# A helical minibinder against a Flavobacteriaceae rhodanese

The binder covers a mixed surface on rhodanese from Flavobacteriaceae. One part is the N-terminal helix, rich in leucine and phenylalanine. The other is a basic patch of loops and a helix, with an exposed phenylalanine beside it.

Target sequence: MIKFLKSLFGINSNTNNNIKVLDVQTFKKAVTNKKVQLIDVRTANEYNAGCIKKAKNIDVFSGKFTSEVNKLDKEKPVYVYCRSGGRSKRATKKIVDLGFKEIYDLKGGILNYN

Starting binder, 84 residues: NEEEEIEKELMSAMSKLPREEIDEYDEHRDEFYKLFLDLLKNPNDKENIKKMEEFYEKYPVFKKLTDLFAKIEERYERKKRARQ

The predicted pose of the binder on its target:
Amino acid sequence: MIKFLKSLFGINSNTNNNIKVLDVQTFKKAVTNKKVQLIDVRTANEYNAGCIKKAKNIDVFSGKFTSEVNKLDKEKPVYVYCRSGGRSKRATKKIVDLGFKEIYDLKGGILNYN
Amino acid sequence: NEEEEIEKELMSAMSKLPREEIDEYDEHRDEFYKLFLDLLKNPNDKENIKKMEEFYEKYPVFKKLTDLFAKIEERYERKKRARQ
């Protein structure tokens, strides 16, 4: 049962210090017209139907999630969002586990963005 | 290892969920997490059992995922015993 929680929620020992959940206004200010590491963790179909400008799509449930995230710079901030905030919560915990130091999650996902 | 393989299998199933079930997970996972932790801490508490049963009825994706994980774990246990 503890294995289920770890698998479903992406739990690790380092999550709280490296992850900050940002409101829409703060997230927009950080990513709009700036060269930042911005990840859309939704499905490819969702991404292709509309995404935040310059976001890279890395589906959190994909078997390639870890390898694709590892291509990013772990010493730079990463900004993460999904549709409504649930998937990105799991994604940010997995990203911490990969050694990233500064992770920002969009509160309420892209639904609140526009 | 076995934990990683089980996680991969669960994630593969989640990637195939209908959009409505992914949205259900996204919106209600925090409540499920809290209810599940309460149940783990006090597994025989009738109120915790009732709350989880009501939650499963309201948001069936979580029952689906709970049952799937149990089946995956059972399959790995059978493989382990078959080698003995």

All structures and outcomes here come from computation, and none has been measured. Each variant makes one replacement in the incumbent, the best design so far, and is compared with it. Only a replacement that improves on the incumbent is carried forward.

## Across the binding face

The first variant has glutamine in place of Tyr25, in binder helix 2, and is predicted to bind worse. The tyrosine hydrogen-bonds to the backbone of target Leu8 and lies against Leu8, Phe61 and Arg87, bridging both parts of the site. With glutamine, the binder cannot be placed reliably. An amide can still form hydrogen bonds, so the ring's reach and surface are probably what is missed.

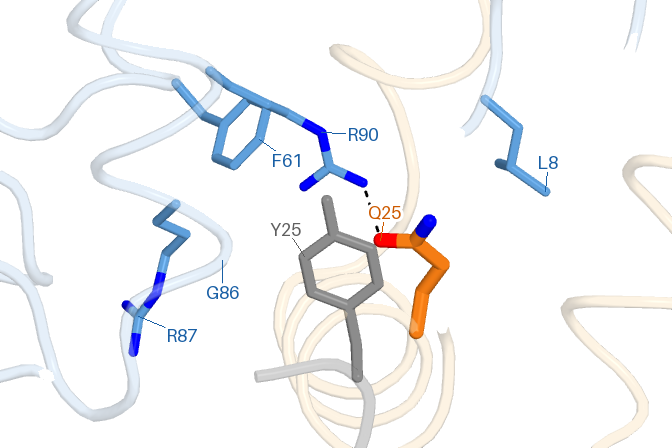
Glutamine (orange) in place of binder Tyr25 (gray), with target Leu8, Phe61 and Arg87 (blue). The close-ups each come from a single predicted structure, whose polar contacts are dashed; the text counts only contacts that most of the models share.

Isoleucine in place of Leu37, farther along helix 2, leaves predicted binding about the same. Either side chain rests on target Leu5, suggesting that this hydrophobic contact tolerates a change in branching.

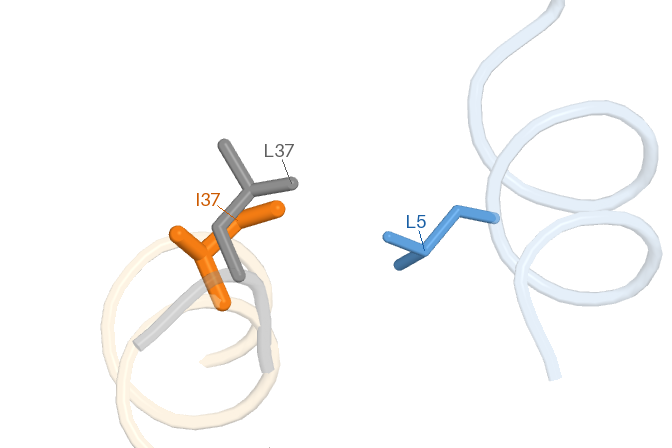
Isoleucine in place of binder Leu37, with target Leu5.

With tyrosine in place of Leu10, in helix 1, the design is predicted to bind worse. The leucine sits against target Phe4 and Ser7, whereas the variant has no dependable modelled position. A larger ring with a polar tip may fit poorly beside the target's helix.

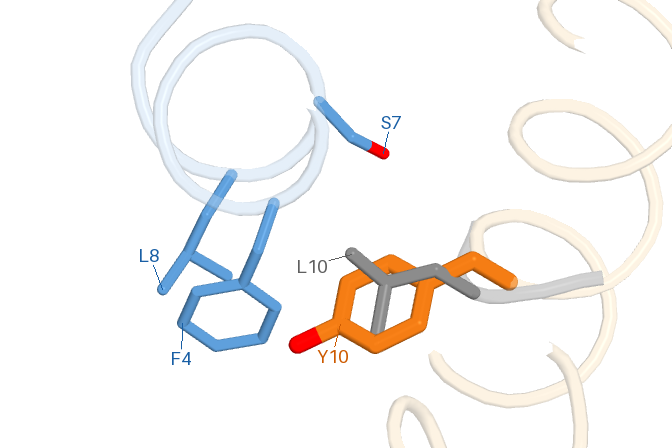
Tyrosine in place of binder Leu10, with target Phe4, Ser7 and Leu8.

Serine in place of Asp26, in helix 2, gives a variant predicted to bind worse. The aspartate touches target Gly86 and engages Arg87 through both a salt bridge and a backbone hydrogen bond. The variant's placement is uncertain, plausibly because a short, neutral hydroxyl cannot do both jobs.

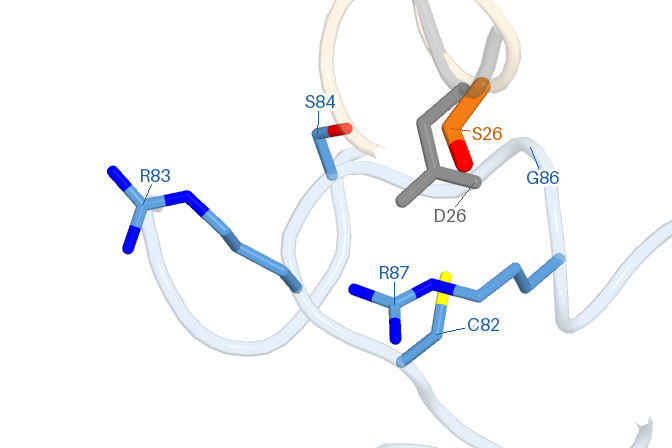
Serine in place of binder Asp26, overlaid on the incumbent's pose, with target Arg83, Gly86 and Arg87.

A variant with arginine in place of Leu65, in helix 4, is predicted to bind worse. The leucine only grazes target Phe4 and Leu8, and the variant yields no trustworthy complex, so contacts explain little. A long, charged side chain may be costly in these nonpolar surroundings.

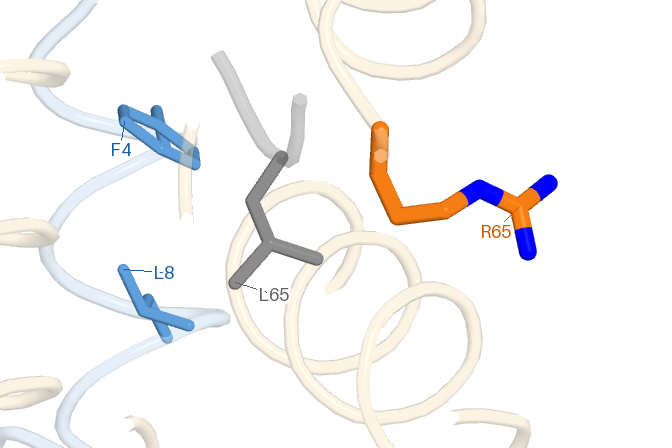
Arginine in place of binder Leu65, overlaid on the incumbent's pose, with target Phe4 and Leu8.

Threonine in place of Ile22, in helix 2, makes predicted binding worse. Isoleucine leans on target Arg87, and with threonine the binder's position becomes doubtful. Arginine has a hydrocarbon stem as well as a charge, and the larger, nonpolar isoleucine may cover it better.

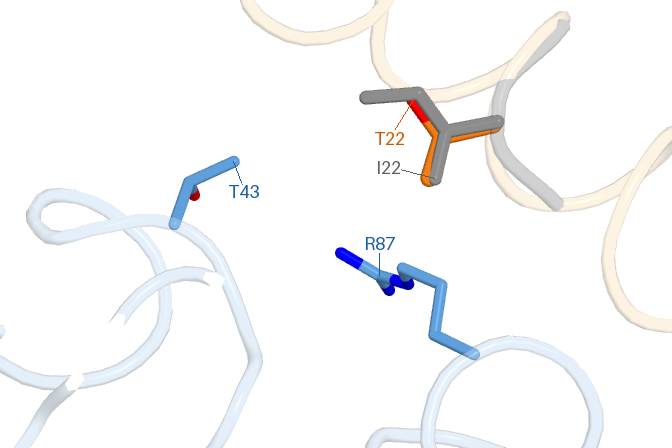
Threonine in place of binder Ile22, with target Thr43 and Arg87.

## Opposite the target's N-terminal segment

With tyrosine in place of Phe69, in helix 4, the design is predicted to bind about as well as the incumbent. Both rings meet target Lys3 and Phe4, and the hydroxyl brings no evident gain. Binder Leu10 loses contact with target Phe4 at no apparent net cost.

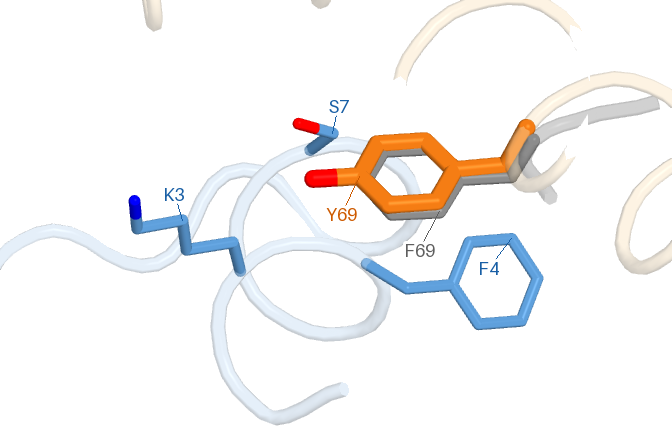
Tyrosine in place of binder Phe69, with target Lys3 and Phe4.

Serine in place of Phe69 also leaves predicted binding essentially unchanged. The ring's packing against target Lys3 and Phe4 shrinks to a glancing touch on Phe4, and binder Glu7, Leu10 and Asp26 lose some packing too. Asp26, however, gains hydrogen bonds to target Arg83 and Ser84. Either the ring contributes little or those gains offset its loss.

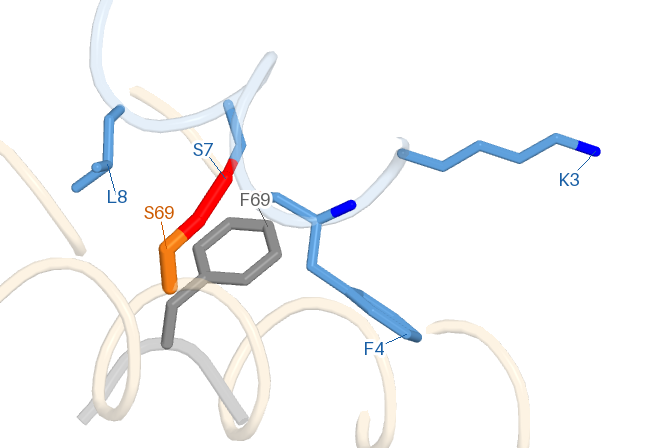
Serine in place of binder Phe69, with target Lys3, Phe4 and Leu8.

Valine in place of Tyr33, in helix 2, produces a variant predicted to bind better, which becomes the incumbent. Valine keeps the tyrosine's contacts with target Phe9 and Ile11 but gives up Leu5. Binder Tyr25 now reaches target Phe9, and binder Asp26 bonds to the backbone of target Arg83 and Ser84, while helix 1 loses some packing on target Phe4 and Ser7. The smaller side chain may let helix 2 settle more favorably.

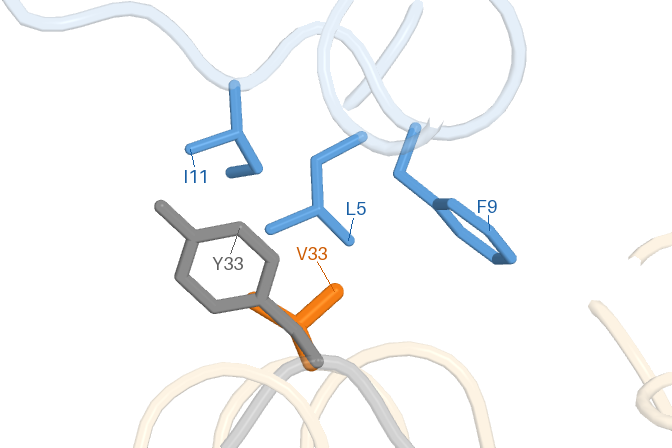
Valine in place of binder Tyr33, with target Leu5, Phe9 and Ile11.

## Binder helices 1 and 4

With aspartate in place of Met11, in helix 1, the design is predicted to bind better, and the replacement is kept. Methionine lies against target Phe61 and Arg90. Aspartate still touches Phe61 and forms salt bridges with Arg90 and Lys94, which binder Glu7 relinquishes. Since the bridges simply change hands, position 11 may be the better place from which to meet these charges.

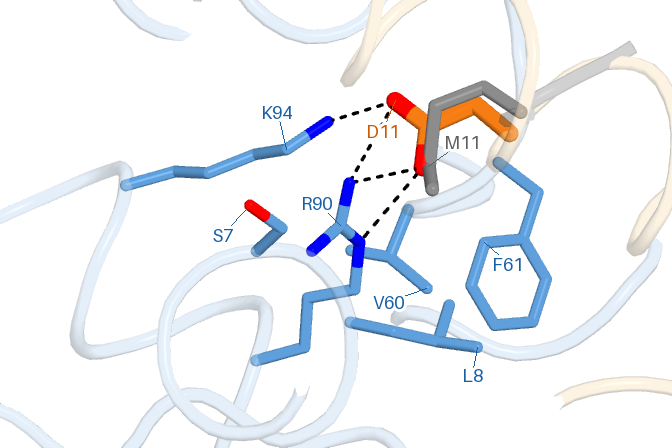
Aspartate in place of binder Met11, with target Phe61, Arg90 and Lys94.

The variant carrying valine in place of Phe69 is predicted to bind better, so Val69 joins Val33 and Asp11 in the incumbent. Where the ring meets target Lys3 and Phe4, valine meets Met1, Phe4 and Leu5. Binder Glu3 and Ile6 also reach target Phe4, and Glu3 pairs with target Lys3. Neither tyrosine nor serine helps here, although both are tested in an earlier design, so the position seems to favor a side chain both compact and hydrophobic.

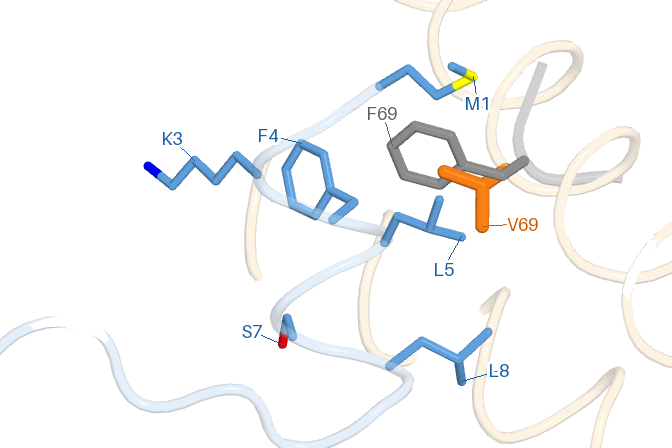
Valine in place of binder Phe69, with target Met1, Lys3, Phe4 and Leu5.

Valine in place of Glu3, near the start of helix 1, makes no appreciable difference to predicted binding. The salt bridge to target Lys3 disappears, but contact with target Phe4 persists, and binder Leu10 regains its own. The bridge may be worth little, or the added packing may compensate.

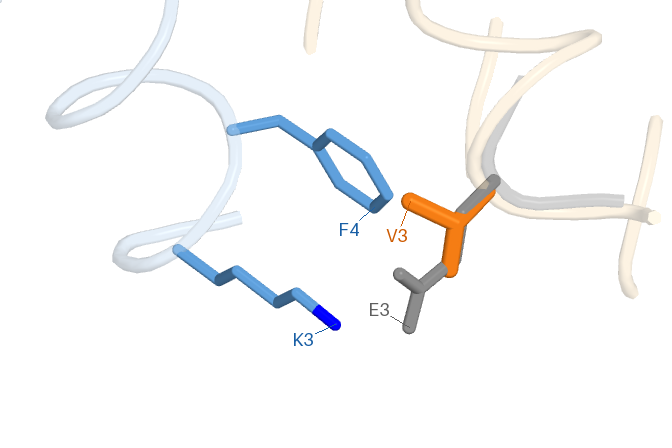
Valine in place of binder Glu3, with target Lys3 and Phe4.

## The center and its polar surroundings

With isoleucine in place of Tyr25, the design is predicted to bind worse. The incumbent's tyrosine bonds to the backbone of target Leu8 and nestles among Phe9, Phe61 and Arg87. Isoleucine merely brushes target Phe9 and Gly86, and a new contact between binder Phe36 and target Ile2 does not make up the difference. Taken with glutamine, this suggests that neither polarity nor hydrophobicity alone can stand in for tyrosine.

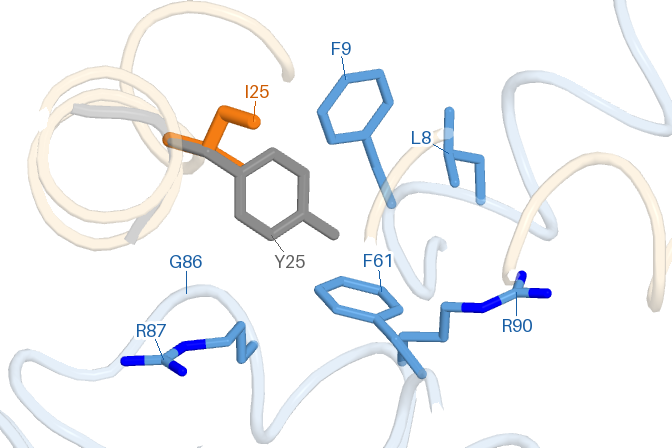
Isoleucine in place of binder Tyr25, with target Leu8, Phe9, Phe61 and Arg87.

Valine in place of Glu73, in helix 4, leaves predicted binding level with the incumbent's. Both residues touch target Met1 and Phe4, but valine cannot keep the hydrogen bond to the Met1 backbone, and binder Val69 also loses contact with Met1. These interactions at the tip of the target chain appear dispensable.

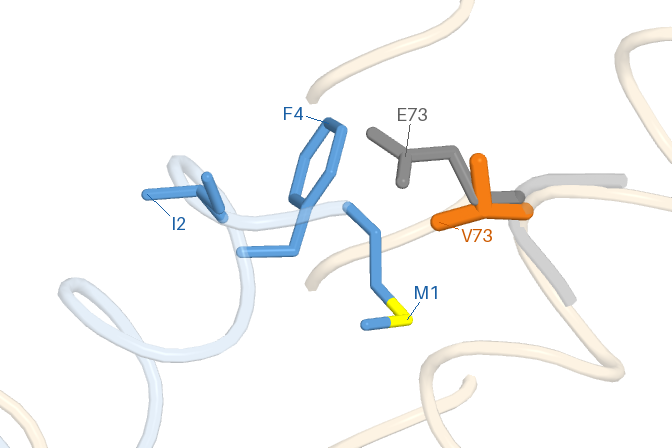
Valine in place of binder Glu73, with target Met1 and Phe4.

A design with tyrosine in place of Glu7, in helix 1, is predicted to bind worse. In the current incumbent, the glutamate touches target Phe4, hydrogen-bonds to Ser7 and once again pairs with Arg90. Tyrosine lies against Phe4 and Ser7 but makes neither polar interaction. Despite some gains elsewhere, binder Asp11 parts from target Phe61, and binder Val69 from target Phe4. Losing the carboxylate is a likely cause, though these shifts may contribute.

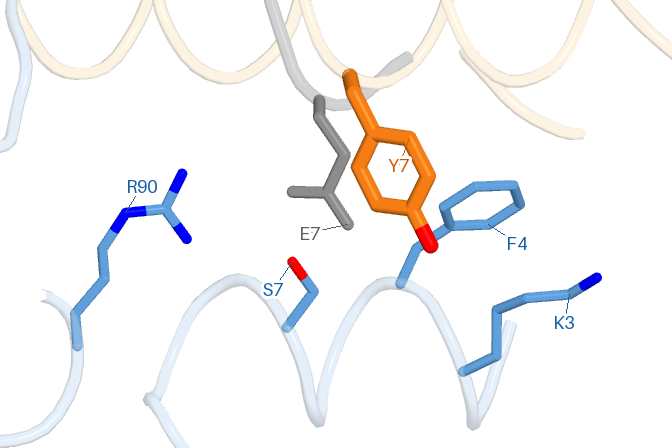
Tyrosine in place of binder Glu7, with target Phe4, Ser7 and Arg90.

Lysine in place of Glu27, in helix 2, has little effect on predicted binding. The backbone hydrogen bond with target Ser84 survives the charge reversal, probably because it does not depend on the binder's side chain.

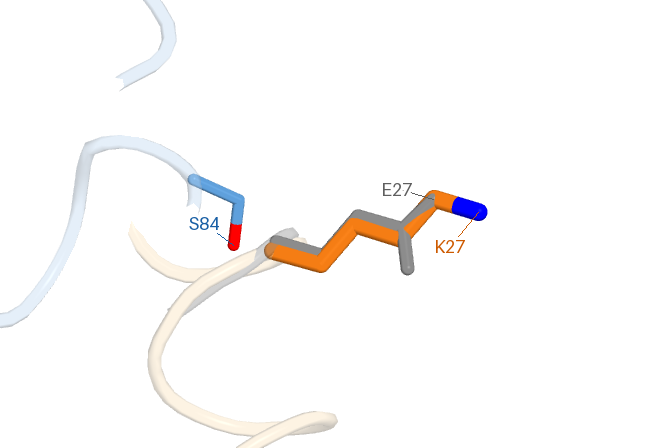
Lysine in place of binder Glu27, with target Ser84.

## The whole interface

The best design has aspartate in place of Met11, valine in place of Tyr33 and valine in place of Phe69. It is predicted to bind far better than the starting design, and its interface is modelled with confidence.

Final binder: NEEEEIEKELDSAMSKLPREEIDEYDEHRDEFVKLFLDLLKNPNDKENIKKMEEFYEKYPVFKKLTDLVAKIEERYERKKRARQ

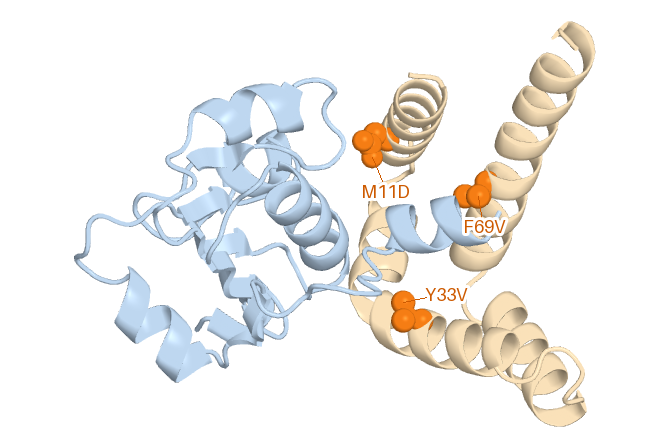
The final complex, with the target pale blue, the binder pale orange and binder Asp11, Val33 and Val69 as orange spheres.

The predictions favor a binder anchored through helix 2. Its Tyr25 supplies a ring and a hydrogen bond where the two target surfaces meet, its Asp26 offers a carboxylate to target Arg87 and the neighboring loop backbone, and its Ile22 gives that arginine nonpolar cover. On helix 1, they favor acidic side chains at positions 7 and 11, facing target Arg90 and Lys94.

Along the target's N-terminal segment, compact hydrophobic residues are preferred to the original aromatic rings at binder positions 33 and 69. Binder positions 3, 27, 37 and 73 each tolerate the one replacement tried. The changes to avoid, by these predictions, are removing the ring at 25, removing the acid at 7 or 26, and introducing a smaller polar residue at 22, a bulky ring at 10 or a long basic side chain at 65.